User: The target is a VRR-NUC domain-containing protein from Eubacteriales, possibly just one domain of it.

Target sequence: MLTIKESQEQAWLFQWAGYYEQRFPELRLLFHVPNGGRREKREAASLKRQGVKAGVPDLVLPSPHGGYCGLYIELKAGKNKTSKEQDEWIELLKEQGYFVTVCYGWREAADTIENYLMQPRTTILKNIS

Starting minibinder: MRRRRELLEEMREVLKELRRNPGDEELYERFDELVEEFFEAGGSPNDEELLDILFEDYDVYREARRSR

Predicted starting complex, target first:
């Protein structure tokens, strides 16, 4: 089951994010969208009713940089291909102004995040009360 | 315990080779294999020495990609 290696890659990426937070404070905003894994049928149905959607990229960094609204990453282990559902989500998110990419392993994801964060902040209106 | 310690030492040796040849994909694959063996030997993914080694490996990887 390749998911054990993917889940470990993801865990290391978040350890990296904690380690590099002093350099890039925006890493506090990096979070994981819960996906996949083996579930009994009733649990899967309950999660779907609560809004869990197949194909959503694994990782979100909602910090606008480089003219983008934020960053989405689909994290893969090995040479696994994206599914059709994942490809659809990737295109929809790109249309909304997000930077969206597929990364193979935590090293590539970390490098991608650093490059993204080194770009200037996107100029947008802030929600101020 | 001795096997886990030996695996960490092997990871460091691979890292030294990576510093000489940072684009060598076989070395990254060997590094990842050693990490999996470390877990099979009962090593923790939160092991402080492992994390130090992993982040040094990342620094080598990052520099190689940015030098191209």
């Amino acid at each position: 089951m390749l998911t054990i290696k993917e889940s470990q890659e993801q865990a290391w990426l978040f350890q990296w994010a904690g380690y590099y937070e002093q350099r890039f404070p925006e890493l506090r905003l990096l979070f994981h969208v819960p996906n996949g894994g083996r579930r009994e049928k009733r649990e899967a149905a309950s999660l779907k009713r609560q809004g869990v959607k197949a194909g959503v990229p694994d990782l979100v960094l909602p910090s606008p940089h480089g003219g983008y609204c934020g960053l989405y990453i689909e994290l893969k282990a090995g040479k696994n291909k994206t599914s059709k559902e994942q490809d659809e989500w990737i295109e929809l998110l790109k249309e909304q102004g997000y930077f969206v990419t597929v990364c193979y392993g935590w090293r590539e994801a970390a490098d991608t995040i650093e490059n993204y964060l080194m770009q200037p902040r996107t100029t947008i209106l802030k929600n101020i009360s | 315990m001795r096997r886990r310690r030996e695996l960490l030492e092997e990871m460091r040796e691979v890292l030294k080779e990576l510093r000489r040849n940072p684009g060598d994909e076989e070395l990254y694959e060997r590094f990842d294999e050693l990490v999996e063996e470390f877990f099979e030997a009962g090593g923790s993914p939160n092991d402080e020495e492992l994390l130090d080694i992993l982040f040094e490996d990342y620094d080598v990887y990052r520099e190689a990609r940015r030098s191209r």

Where does the binder sit?

Model: It lies against target helices bearing aromatic residues, including Trp12, Trp16 and Trp106, and charged ones, including Arg107, Asp111 and Glu114. All structures and outcomes here are computed predictions, not measurements.

User: What happens with Tyr58 to Val, in the binder's third helix?

Model: Tyr58 rests against the target's Trp16, Tyr20, Trp106, Arg107, Ala110 and Asp111 and hydrogen-bonds to Glu114. Predicted binding is far weaker. The variant cannot be placed reliably, suggesting that the ring is an anchor.

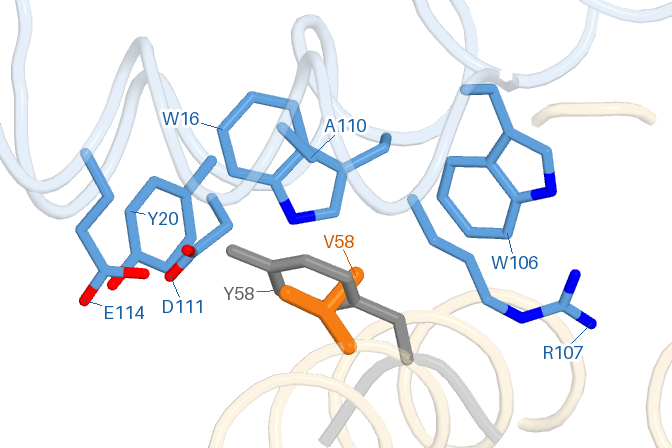
Tyr58 to Val, with the old side chain gray, the new one orange, and target residues including Trp16 and Trp106 blue. Only one of the repeated predictions is pictured each time, with dashes for its possible hydrogen bonds; the description keeps to bonds found in a majority of the models.

User: And Phe39 to Leu with Lys replacing Arg65?

Model: Phe39, in the second helix, touches the target's Gln8 and Trp12; Arg65, in the third, salt-bridges to Asp111. This variant comes out far ahead in the prediction and becomes the incumbent, the design that subsequent substitutions build on. Leucine meets target Ile4 and Trp12, lysine keeps the bridge, and binder Pro45 settles against Gln8 and Trp12. That repacking may help, but neither substitution is tested alone.

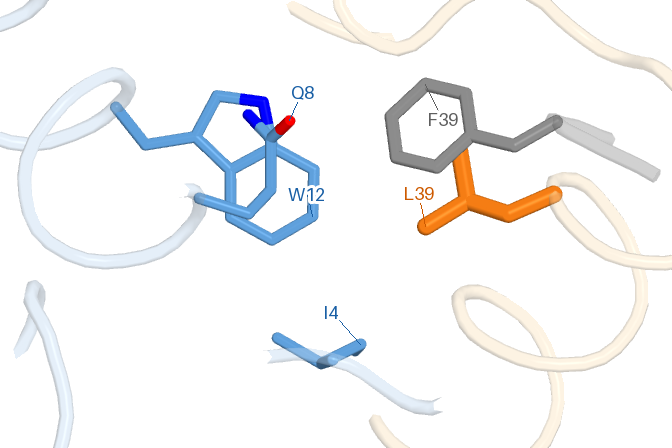
Phe39 to Leu beside target Ile4, Gln8 and Trp12.

User: What about Glu40 to Ser and Phe55 to Met?

Model: Second-helix Glu40 grazes target Leu2, while third-helix Phe55 contacts Gln15, Trp16, Tyr19 and Trp106. Predicted binding is essentially unchanged, so the incumbent stays. Methionine retains the aromatic partners, which may be enough.

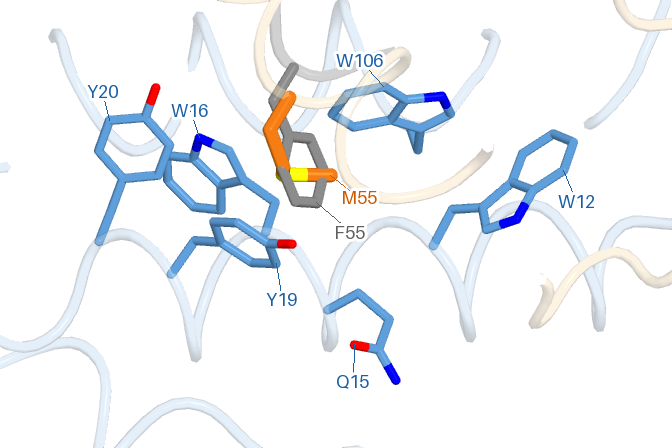
Phe55 to Met beside target Trp16, Tyr19 and Trp106.

User: Phe55 to Ile with Arg62 to Asn?

Model: Phe55 covers that aromatic patch; Arg62, on the same helix, salt-bridges to target Asp111 and Glu114 and hydrogen-bonds to Asn115. The pair is predicted to impair binding. Isoleucine loses Gln15 and Trp106, and asparagine makes only a hydrogen bond to Glu114. Lost packing or lost charge could be responsible.

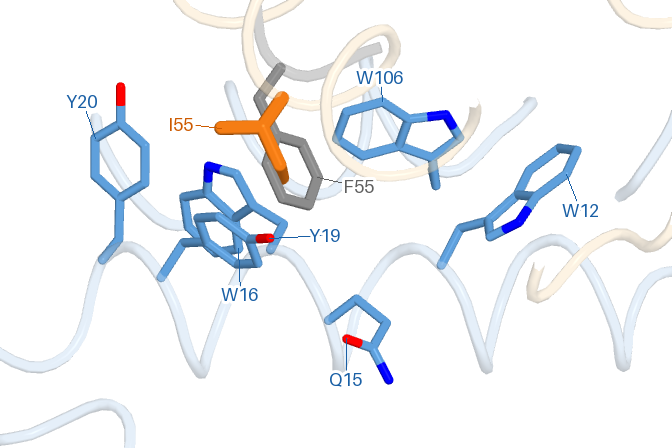
Phe55 to Ile beside target Trp16, Tyr19 and Trp106.

User: Asn46 to Leu with Leu54 to Ile?

Model: Asn46, in a loop, hydrogen-bonds to target Gln15, and third-helix Leu54 leans on Trp12. Predicted binding is reduced. Isoleucine adds target Trp106, but leucine cannot make the Gln15 bond, and binder Pro45 loses its backbone hydrogen bond to Trp12. Loosening the loop may be the cost.

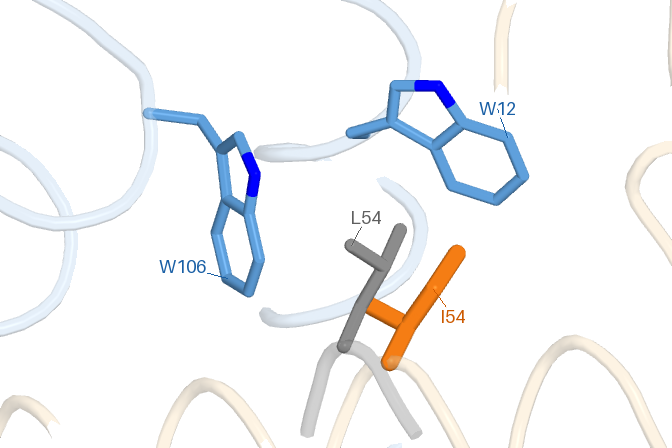
Leu54 to Ile beside target Trp12 and Trp106.

User: How does Leu51 to Gln fare?

Model: This third-helix leucine only brushes target Trp12 and Gln15. The variant comes out far behind in the prediction. Glutamine skims Gln15 alone, and binder Arg62 loses its bonds to Asp111 and Asn115. Such light local contacts hardly explain the drop; perhaps a polar amide unsettles hydrophobic packing.

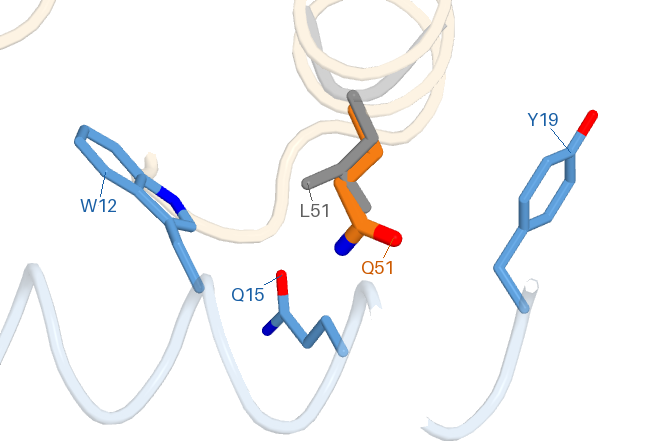
Leu51 to Gln beside target Trp12, Gln15 and Tyr19.

User: And Tyr58 to Phe?

Model: In the incumbent, Tyr58 sits among the target's aromatics and hydrogen-bonds to Glu114 and the Ala110 backbone. Predicted binding is weaker. Phenylalanine preserves the packing but neither bond, so the hydroxyl probably contributes.

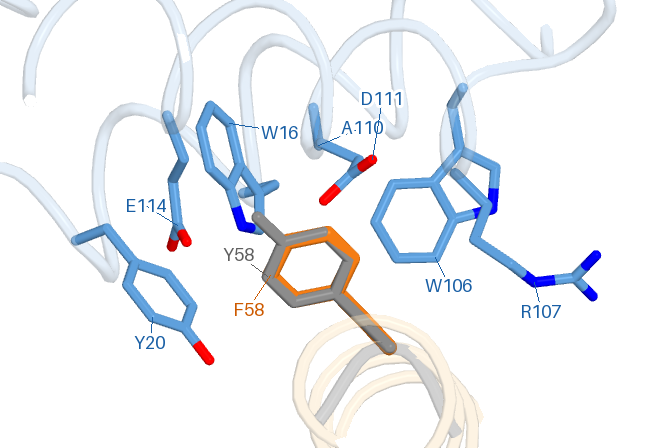
Tyr58 to Phe beside target Trp16, Ala110 and Glu114.

User: Pro45 to Val?

Model: This loop proline touches target Gln8 and Trp12, its backbone hydrogen-bonding to the latter. The substitution is predicted to impair binding. Valine keeps those contacts, though binder Lys65 loses its bridge to Asp111. Proline's rigidity may help position the binder.

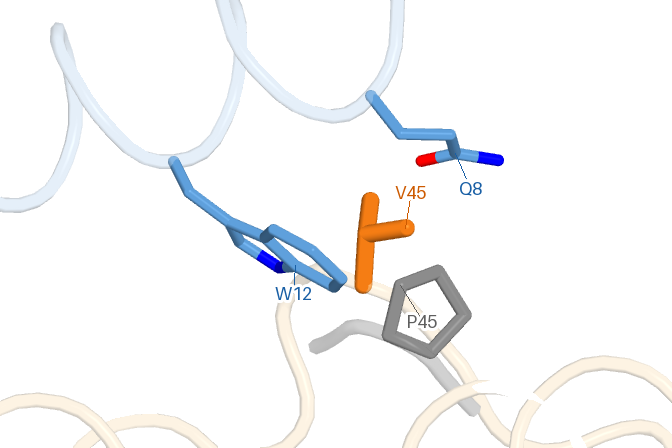
Pro45 to Val beside target Gln8 and Trp12.

User: What of Asp32 to Gln with Leu54 to Val?

Model: Second-helix Asp32 salt-bridges to target Arg107, and Leu54 contacts Trp12. The variant comes out behind in the prediction. Valine adds Trp106, but glutamine forfeits the bridge, and binder Leu39 and Pro45 lose packing against Trp12. Those losses may outweigh the gain.

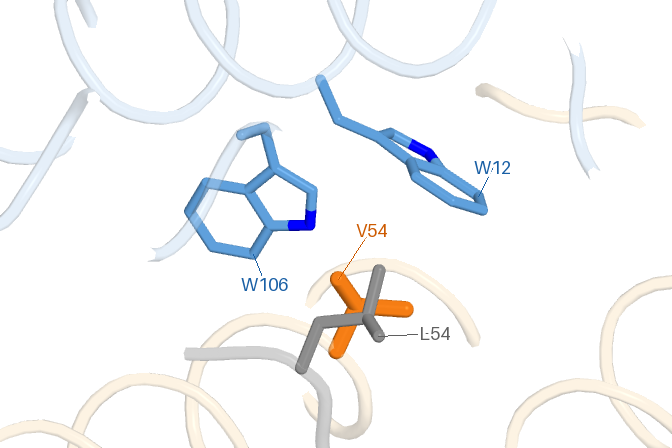
Leu54 to Val beside target Trp12 and Trp106.

User: Asp57 to Val?

Model: Asp57, in the third helix, also salt-bridges to target Arg107. Predicted binding is improved, making this the incumbent. Valine scarcely reaches Arg107, and binder Lys65 and Arg66 lose salt bridges too, so the contacts do not explain the gain.

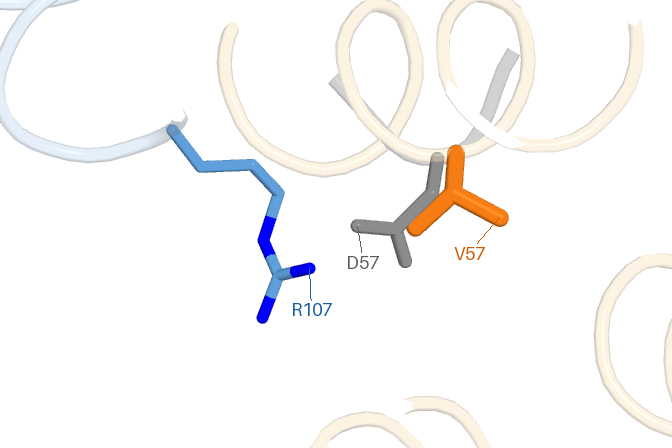
Asp57 to Val beside target Arg107.

User: Asp32 to Tyr with Asn46 to Tyr?

Model: Asp32 pairs with target Arg107, and Asn46 hydrogen-bonds to Gln15. Predicted binding is reduced. Tyr32 hydrogen-bonds to target Trp106 instead, and Tyr46 lies against Ala11 and Gln15. These contacts may not repay the original polar ones.

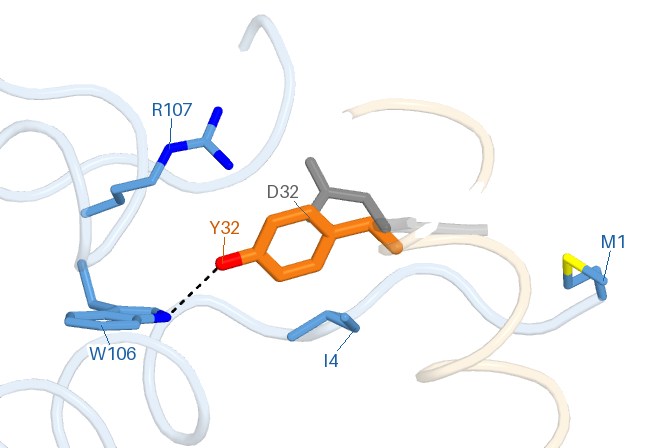
Asp32 to Tyr beside target Trp106 and Arg107.

User: And Pro45 to Tyr with Lys65 to Ala?

Model: Pro45 holds target Gln8 and Trp12, while Lys65 now only grazes Asp111. The pair is predicted to impair binding greatly. Tyrosine keeps Trp12 but trades Gln8 for Ala11, and the new alanine stays marginal. Losing proline's constraint is again plausible, though not isolated here.

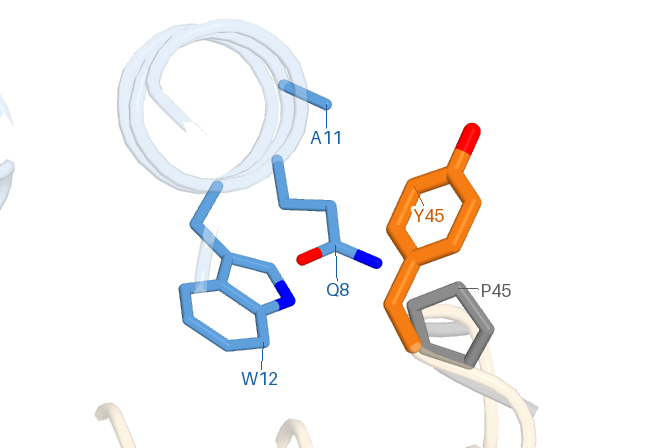
Pro45 to Tyr beside target Gln8, Ala11 and Trp12.

User: Glu36 to Ala with Leu54 to Val?

Model: Second-helix Glu36 lightly contacts target Ile4, and Leu54 rests on Trp12. Predicted binding is stronger, and this variant becomes the incumbent. Alanine nestles against target Leu2, Thr3 and Ile4, binder Asp32 and Val35 also reach Ile4, and Val54 spans Trp12 and Trp106. A small side chain may let the target's N-terminal loop approach. Val54 also appears in a losing pair, so its own contribution is uncertain.

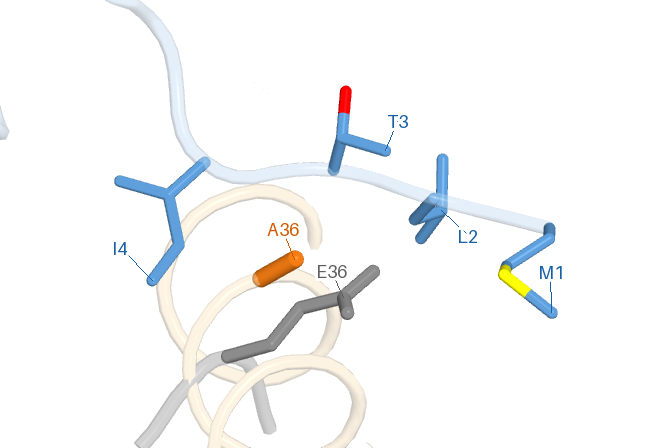
Glu36 to Ala beside target Leu2, Thr3 and Ile4.

User: What does Tyr58 to Gly do?

Model: Tyr58 now hydrogen-bonds to target Trp16 and lies against it, Tyr20, Trp106, Arg107 and Ala110. The variant comes out behind in the prediction. Glycine leaves only faint contact with Trp106 and Arg107, presumably because no side chain fills the site.

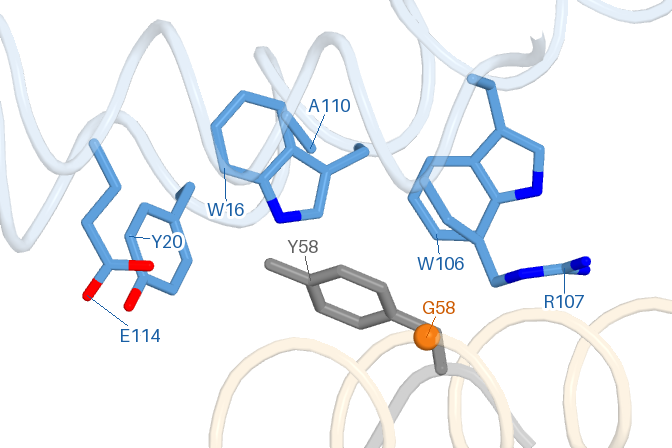
Tyr58 to Gly beside target Trp16, Tyr20 and Trp106.

User: Asp59 to Glu with Ser67 to Ala?

Model: Third-helix Asp59 skims target Tyr20; Ser67, in the tail, has no lasting partner. Predicted binding is about the same, and the incumbent stays. The longer glutamate hydrogen-bonds to Tyr20, apparently adding little, and alanine remains unengaged.

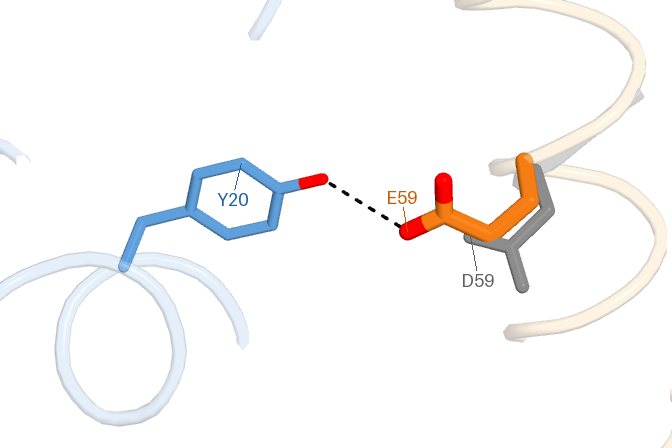
Asp59 to Glu beside target Tyr20.

User: Arg4 to Gln with Glu37 to Gln?

Model: First-helix Arg4 makes no consistent target contact, and second-helix Glu37 touches target Leu2. Predicted binding is effectively unchanged, so neither is kept. Neither glutamine engages the target, suggesting that this Leu2 contact is dispensable.

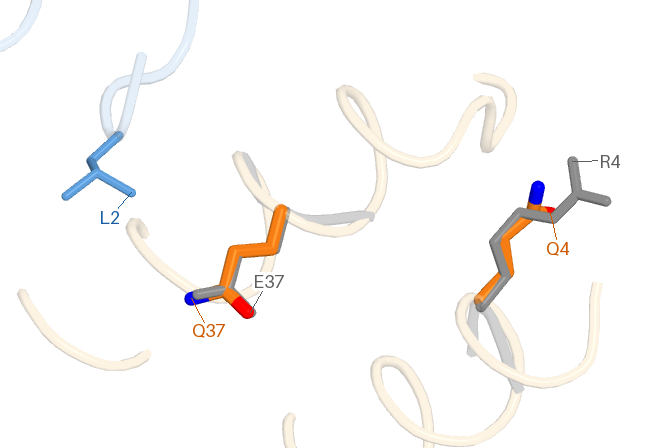
Glu37 to Gln and Arg4 to Gln, with target Leu2.

User: Which design is best overall, and what does this target want?

Model: The best carries Glu36 to Ala, Phe39 to Leu, Leu54 to Val, Asp57 to Val and Arg65 to Lys. It comes out far ahead of the start in the prediction, with a confidently modelled interface.

Final sequence: MRRRRELLEEMREVLKELRRNPGDEELYERFDELVAEFLEAGGSPNDEELLDIVFEVYDVYREAKRSR

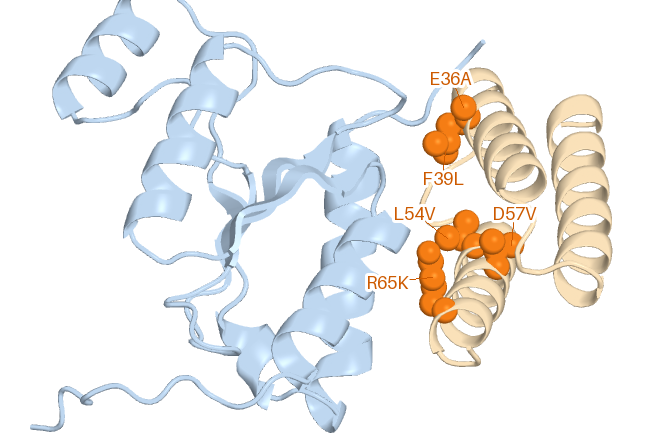
The final complex, target pale blue and binder pale orange, with side chains that differ from the start as orange spheres.

The predictions favor hydrophobic cover for the target's aromatics. On the binder, that means tyrosine at 58, with both ring and hydroxyl, phenylalanine or perhaps methionine at 55, and Val35, Leu51 and Val54 around target Trp12. They favor proline at 45 and, within paired substitutions, leucine at 39 and a small alanine at 36 facing the target's N-terminal loop. Around this core, binder Asp32 complements target Arg107, while binder Arg62 and Arg66 meet the acidic patch of Asp111 and Glu114. Not every salt bridge is worth keeping, since valine outperforms aspartate at 57.

The predictions argue against shrinking binder Tyr58, making Leu51 polar or replacing Pro45. Less certainly, because the evidence comes from pairs, they also disfavor giving up Asp32, Asn46 or Arg62.